User: The target is an HTH psq-type domain-containing protein from a termite gut metagenome.

Target sequence: MIKKRYIEIELIKKKELAEEFKISVRAVYDALNYKTQSGTAKAIRAAALQRGGRVYVPEDFGKTFERAVQRD

Starting minibinder sequence: SELAAIRSRVNDETESLEEFVLANPVKYSPSIRRAMRRYFSILDQFYYADDPAEVRRLGGRAIRASRRVRRKVRAKLAQ

Modelled complex:
Amino acid sequence: MIKKRYIEIELIKKKELAEEFKISVRAVYDALNYKTQSGTAKAIRAAALQRGGRVYVPEDFGKTFERAVQRD
Amino acid sequence: SELAAIRSRVNDETESLEEFVLANPVKYSPSIRRAMRRYFSILDQFYYADDPAEVRRLGGRAIRASRRVRRKVRAKLAQ
Repeated sequence: MIKKRYIEIELIKKKELAEEFKISVRAVYDALNYKTQSGTAKAIRAAALQRGGRVYVPEDFGKTFERAVQRD
Repeated sequence: SELAAIRSRVNDETESLEEFVLANPVKYSPSIRRAMRRYFSILDQFYYADDPAEVRRLGGRAIRASRRVRRKVRAKLAQ
């Protein structure tokens, strides 16, 4: 399922999150782009939003969601 | 801050609803689809709201709309 939603924050804050969670900056990037759904990824997204990050969604987000629920 | 916490909570609820819906793939009635469209319409407004009162108001509405979608899906699964 394709999710186009992402969280935007400053690069310095991405690096801070990587250090805090003891993971690569690439892993932070993947979490912020909703490419991963682990408990750690959700914690990273929550922390980014708490540090002033903002979610951006594409116009077709609702249609992508409806297609997912109709497939089966 | 308070606004950041609200945004984080709404995001948590959105992810939880997505997981619930994906775990329960059913063909949804027009009523369920309308509820989902309303929820996403509220989210669109919420994501671009900057005024603290609007963030609080839309955040509350988003949580309630998510719960309504969840209730409708659960009722469908029970049929």

All structures and binding changes here are computed predictions, not laboratory measurements. What does R to Y at position 7 of the binder do?

Expert: It is predicted to diminish binding. R7, in the binder's first helix, rests against target R54 despite their shared positive charge. Tyrosine removes that charge pairing, but the variant has no reliable modelled placement to explain the loss. The starting design remains the current lead.

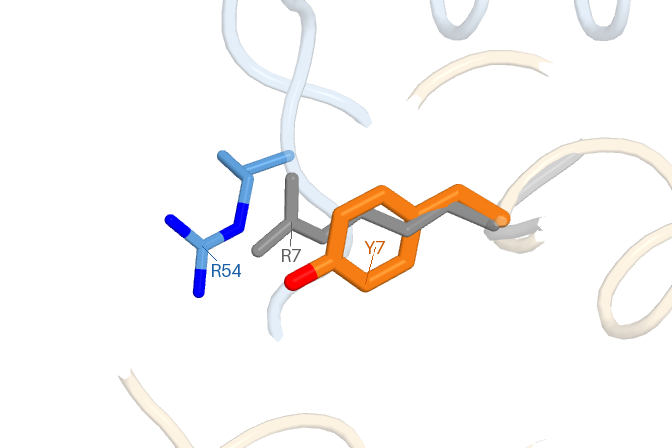
R to Y at position 7, overlaid on the earlier pose, with the old side chain gray, the new one orange and target R54 blue. Only one of the repeated predictions is pictured each time, with dashes for its possible hydrogen bonds; some don't hold up in repeat predictions, and the text doesn't count them.

User: What about L to V at position 22?

Expert: This mutation is computed to be favorable and joins the current lead. Neither side chain at this first-helix position holds a steady target contact, so the benefit may be indirect. Elsewhere, binder Y28 now meets target F65, while binder D44 touches target D60 and hydrogen bonds to the backbone of target F61.

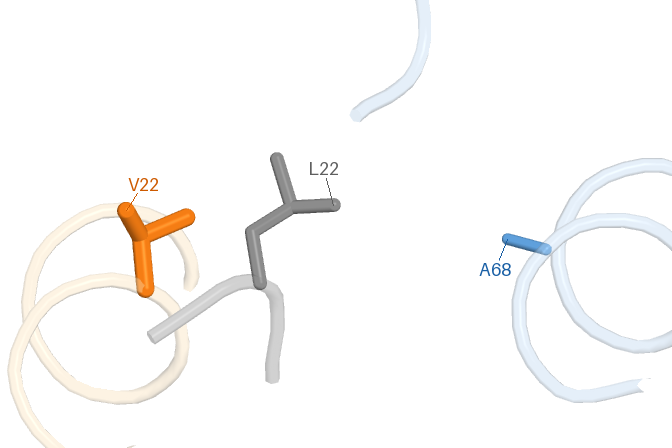
L to V at position 22, with target A68.

User: And R to E at position 7?

Expert: It is predicted to be very harmful. Glutamate might seem a natural partner for target R54, yet no dependable complex emerges. Charge alone seems a poor guide here, and the binder keeps R7.

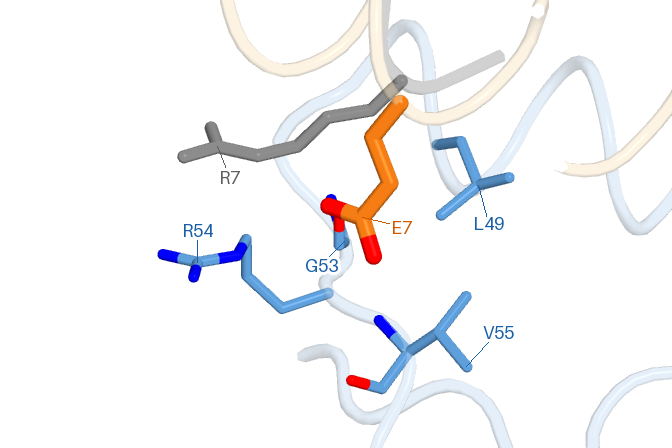
R to E at position 7, overlaid on the earlier pose, with target L49, R54 and V55.

User: How does E to F at position 18 fare?

Expert: Predicted binding diminishes sharply, so E18 stays. This first-helix glutamate forms a salt bridge with target R5. An uncharged ring cannot replace that bridge, which may be why the binder's placement becomes uncertain.

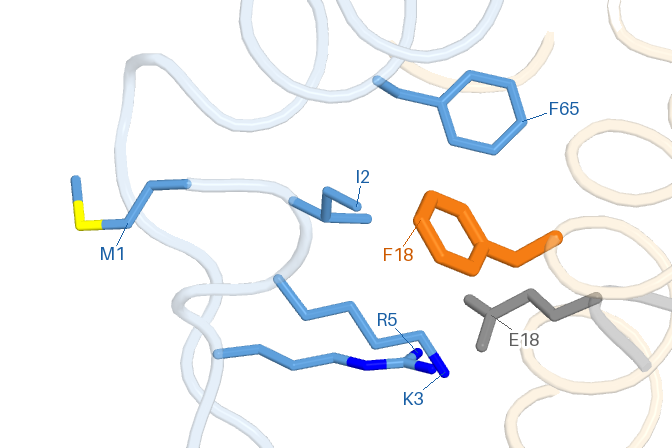
E to F at position 18, with target M1, I2 and R5.

User: What happens with K to R at position 27?

Expert: It is computed to be unfavorable and is dropped. K27, in a binder loop, has no steady partner, whereas arginine reaches target D72. However, binder Y28 and L43 lose their packing against target F65 and F61, respectively, which may outweigh the gains.

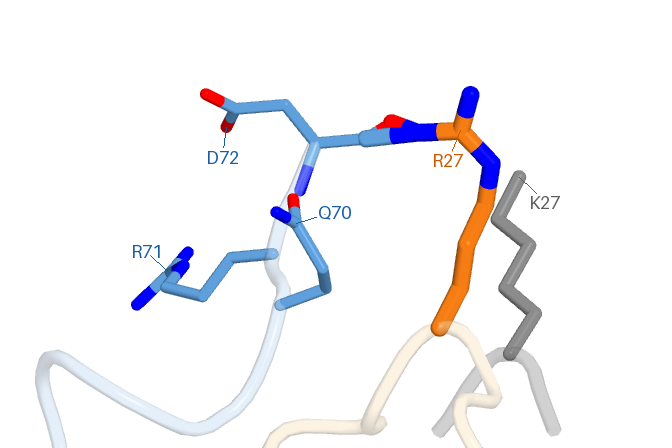
K to R at position 27, with target Q70, R71 and D72.

User: And F to Q at position 40?

Expert: This round is computed to be strongly unfavorable, and F40 stays. From the binder's second helix, its ring lies against target M1, I2, F61 and F65, a hydrophobic patch. Glutamine gives no trustworthy arrangement, perhaps because it covers that surface poorly.

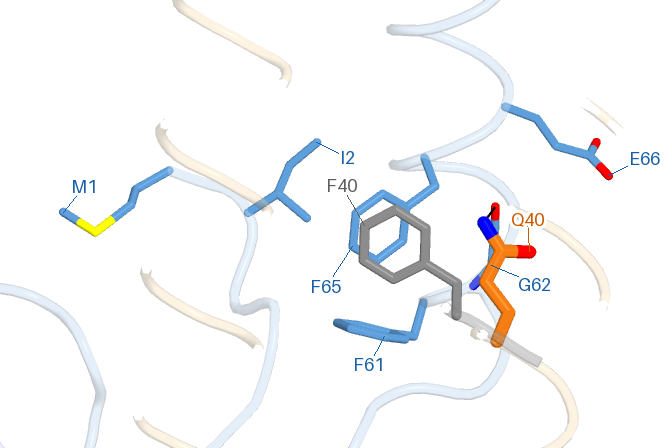
F to Q at position 40, with target M1, I2, F61 and F65.

User: What does R to H at position 37 do?

Expert: It is predicted to be harmful and is not kept. R37, in the binder's second helix, forms a salt bridge with target E66. The shorter, mostly neutral histidine touches target F65 and E66 but loses the bridge, a plausible cause of the decline.

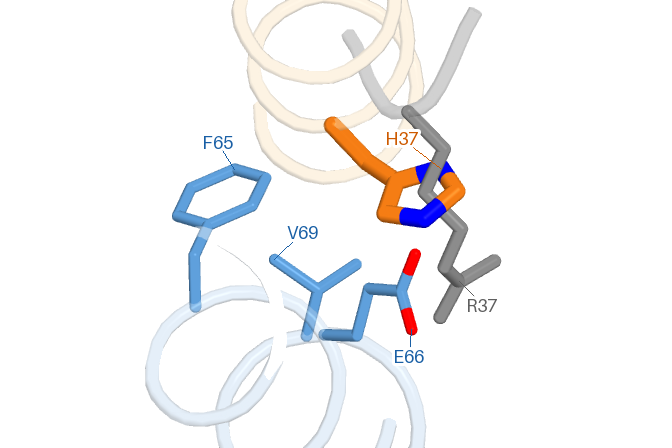
R to H at position 37, with target F65, E66 and V69.

User: How about R to N at position 7?

Expert: Binding is predicted to diminish greatly, leaving the current lead unchanged. Asparagine may be too short to reproduce arginine's packing against target R54, though the modelled complex is too uncertain to confirm that.

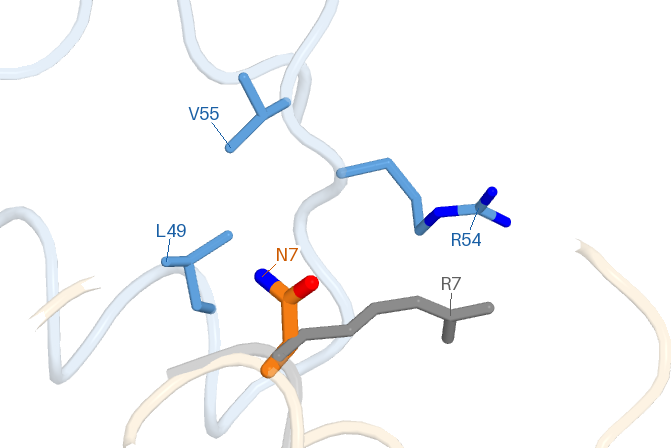
R to N at position 7, overlaid on the earlier pose, with target L49, R54 and V55.

User: What if E to G at position 15 comes with Y to N at position 47?

Expert: The pair is predicted to be very harmful, and neither is kept. Binder E15, in the first helix, touches target Y34 and forms a salt bridge with target R45. Binder Y47, in the second, lies against target V55, V57 and F61 and makes a backbone hydrogen bond to target R54. The smaller replacements give no credible placement, and their effects cannot be separated.

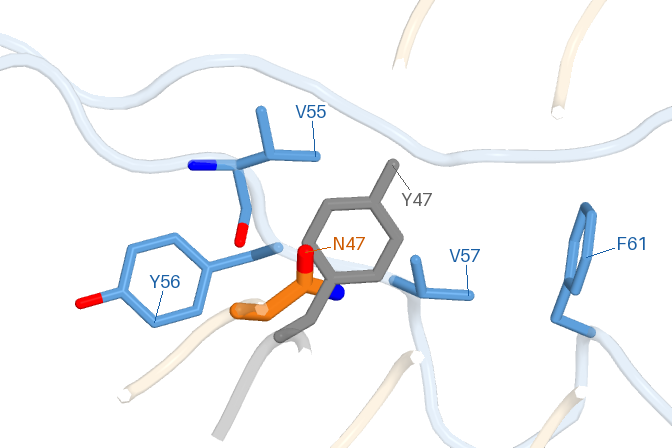
Y to N at position 47, with target V55, V57 and F61.

User: And F to V at position 40?

Expert: It is computed to be highly unfavorable and is discarded. Valine is hydrophobic, but probably too short to reach the target patch around I2 and F61 as phenylalanine does. The binder finds no convincing position.

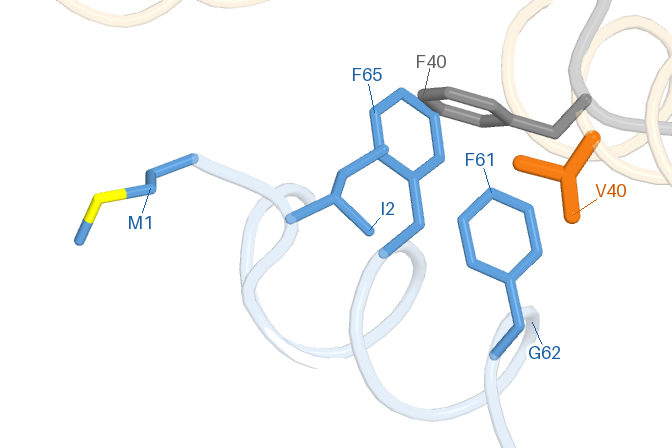
F to V at position 40, with target M1, I2, F61 and F65.

User: What about R to K at position 7?

Expert: This is predicted to diminish binding severely, so R7 stays. Lysine preserves the positive charge beside target R54, yet the docking becomes unreliable. That suggests a need for arginine's flat guanidinium group, which can stack against another arginine.

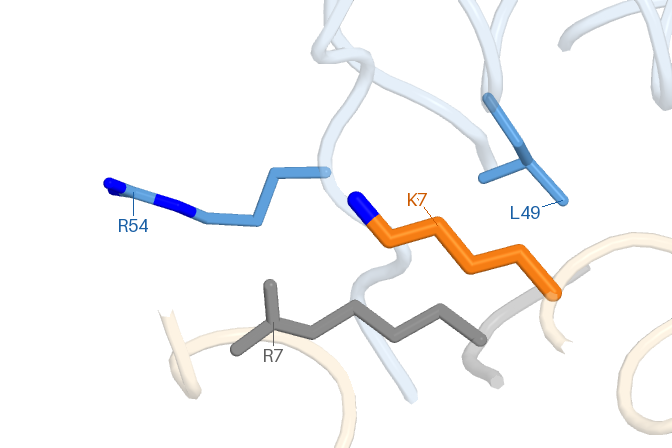
R to K at position 7, with target L49 and R54.

User: How does D to R at position 44 fare?

Expert: It is predicted to boost binding and enters the current lead. D44, in the binder's second helix, hydrogen bonds to the backbone of target F61 and G62 but sits close to the target's negative D60. Arginine only grazes target E59 and F61, so relief of repulsion is a likelier explanation than a strong new contact.

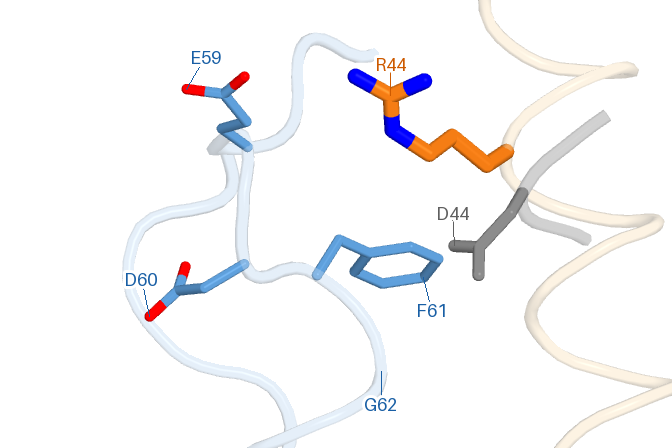
D to R at position 44, with target E59, D60, F61 and G62.

User: And S to V at position 8?

Expert: This mutation is predicted to be helpful and is carried forward. Serine, in the binder's first helix, touches and hydrogen bonds to target Q50. Valine gives up the bond but nestles against target A46, L49 and Q50, suggesting that this stretch of target helix favors broader nonpolar contact.

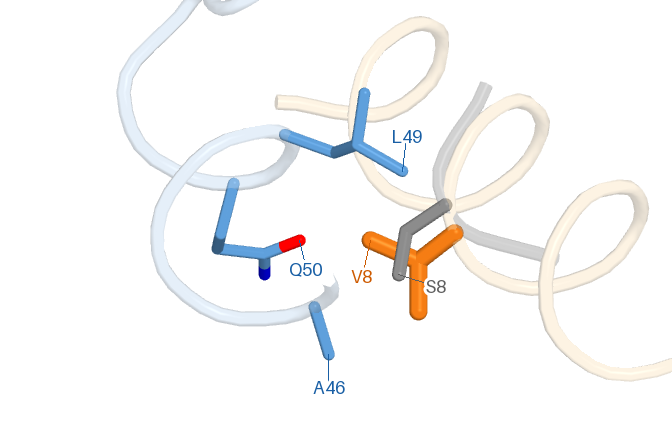
S to V at position 8, with target A46, L49 and Q50.

User: What of F to K at position 40 together with Y to P at position 48?

Expert: Together they are computed to be favorable, and both join the current lead. The binder shifts: K40 lies against target M1 and I2, whereas F40 meets I2, F61 and F65. In the binder's loop, Y48's hydrogen bond to the backbone of target V57 gives way to proline's faint contact with target R54 and R67. Binder Y39 also gains contact with target M1. Lysine's long hydrocarbon stem may suit this arrangement, but neither mutation can be credited alone.

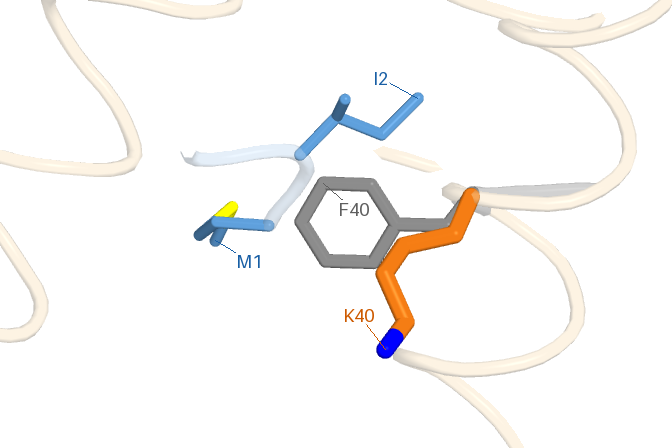
F to K at position 40, with the old binder overlaid on the new pose beside target M1 and I2.

User: What does E to W at position 15 do?

Expert: It is predicted to be very harmful, and E15 stays. Tryptophan cannot form the salt bridge to target R45, and its bulk may fit poorly beside target Y34. No well-defined complex results.

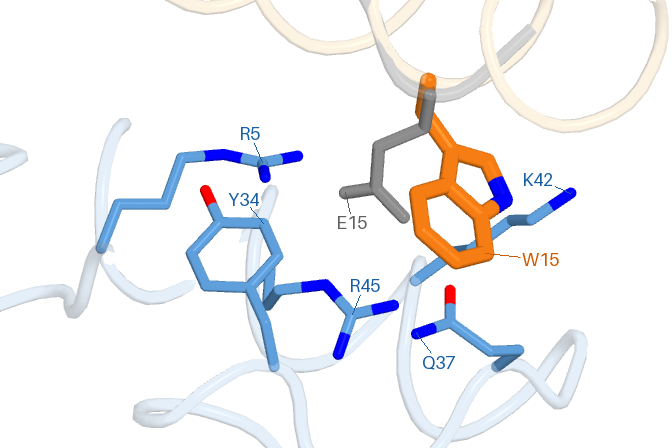
E to W at position 15, overlaid on the earlier pose, with target Y34, K42 and R45.

User: How about S to G at position 16 with P to H at position 48?

Expert: The combination is computed to be unfavorable and is set aside. Position 16, in the first helix, has no steady target contact either way, while H48 brushes target R54 without proline's light touch on R67. The binder shifts, gaining some contacts but losing the packing of its E15 against target R45 and its Y39 against target M1. Either mutation could add unwanted backbone flexibility.

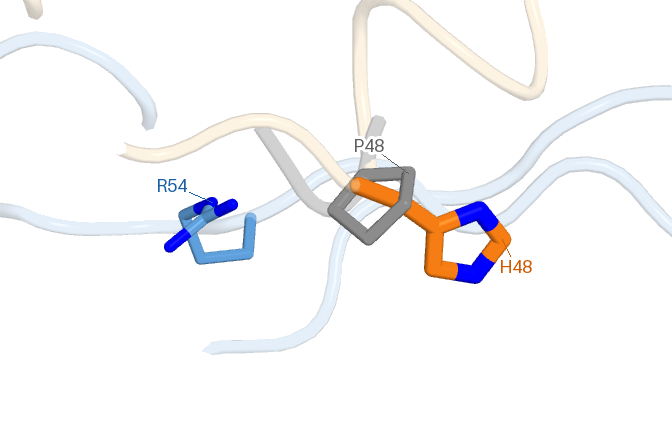
P to H at position 48, with the old binder overlaid on the new pose beside target R54.

User: And E to V at position 15?

Expert: Predicted binding diminishes steeply, so the current lead stands. Valine still touches target Y34, but the packing and salt bridge with target R45 disappear and the binder moves. Along with the tryptophan result, this points to the charge pairing as important.

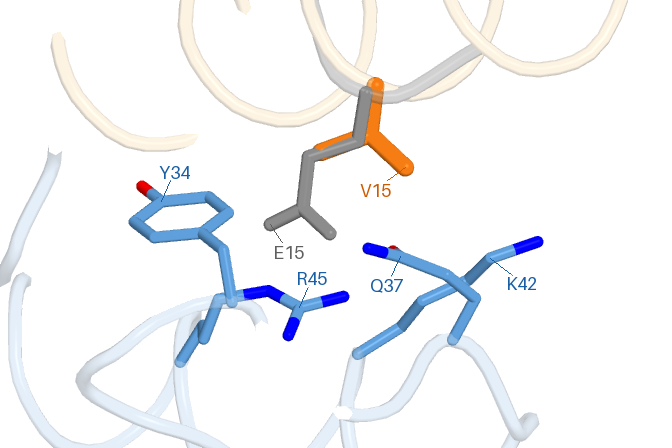
E to V at position 15, with the old binder overlaid on the new pose beside target Y34 and R45.

User: What happens with D to S at position 50?

Expert: It is predicted to be harmless but offers no clear gain, so D50 stays. This loop residue trades a salt bridge with target R54 for a hydrogen bond to the same residue, which appears to serve about as well.

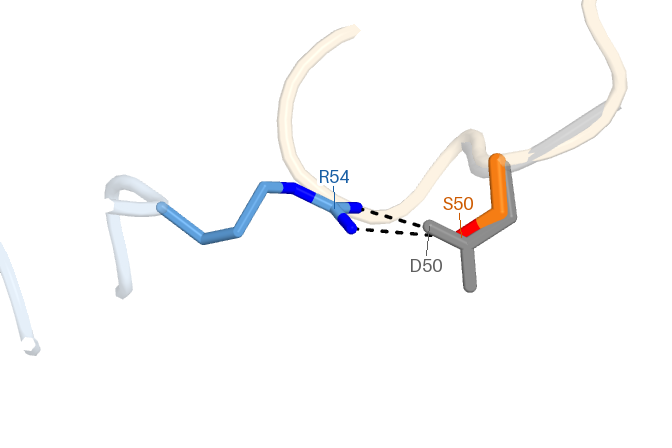
D to S at position 50, with target R54.

User: And R to D at position 7 with E to W at position 19?

Expert: This pair is computed to be strongly unfavorable and is not adopted. It removes both binder R7's contact with target R54 and first-helix E19's salt bridge to target K42, leaving the placement unresolved. Other replacements of R7 are predicted to be harmful alone, so the tryptophan's share is unknown.

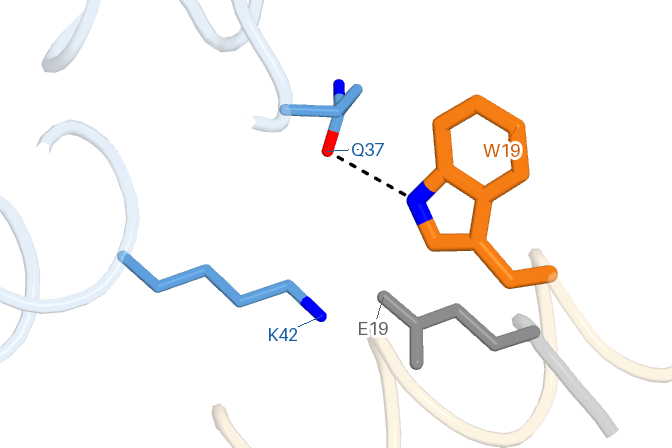
E to W at position 19, with target Q37 and K42.

User: Which design is best overall, and what does this target want from a binder?

Expert: The best carries L to V at position 22, D to R at position 44, S to V at position 8, F to K at position 40 and Y to P at position 48. Its predicted binding is far better than the starting design's, and its interface is modelled with confidence.

Final sequence: SELAAIRVRVNDETESLEEFVVANPVKYSPSIRRAMRRYKSILRQFYPADDPAEVRRLGGRAIRASRRVRRKVRAKLAQ

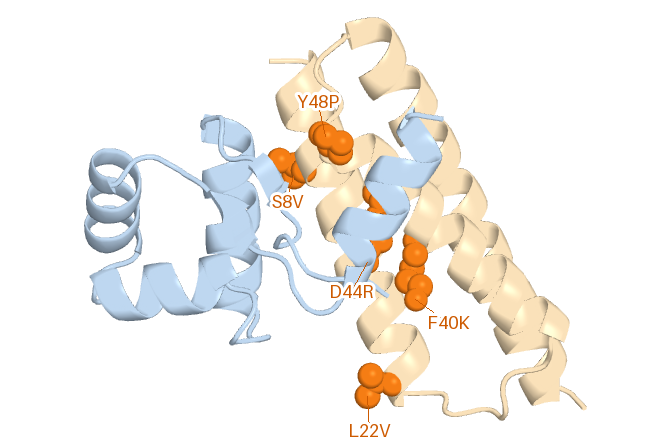
The whole final complex, with the target pale blue, the binder pale orange and side chains that differ from the start as orange spheres.

Along the binder's first helix, the predictions favor glutamates at 15, 18 and 19, facing target R45, R5 and K42, respectively, although E19's role is not isolated. They favor a compact nonpolar side chain at 8 against target A46, L49 and Q50, and specifically arginine at 7 beside target R54. Nearby, binder N11 hydrogen bonds to target Y34, and valine at 22 appears to help indirectly.

In the second helix, binder Y39, K40 and L43 cover target M1 and I2, while binder Y47 lies against target V55 and V57. Lysine at 40 is supported only alongside proline at 48. Arginine is preferred to aspartate at 44, near target D60, and either aspartate or serine at 50 can engage target R54.

The predictions argue against replacing binder R7, even with lysine or an acid, swapping E15 or E18 for hydrophobic residues, and placing glutamine or valine at 40.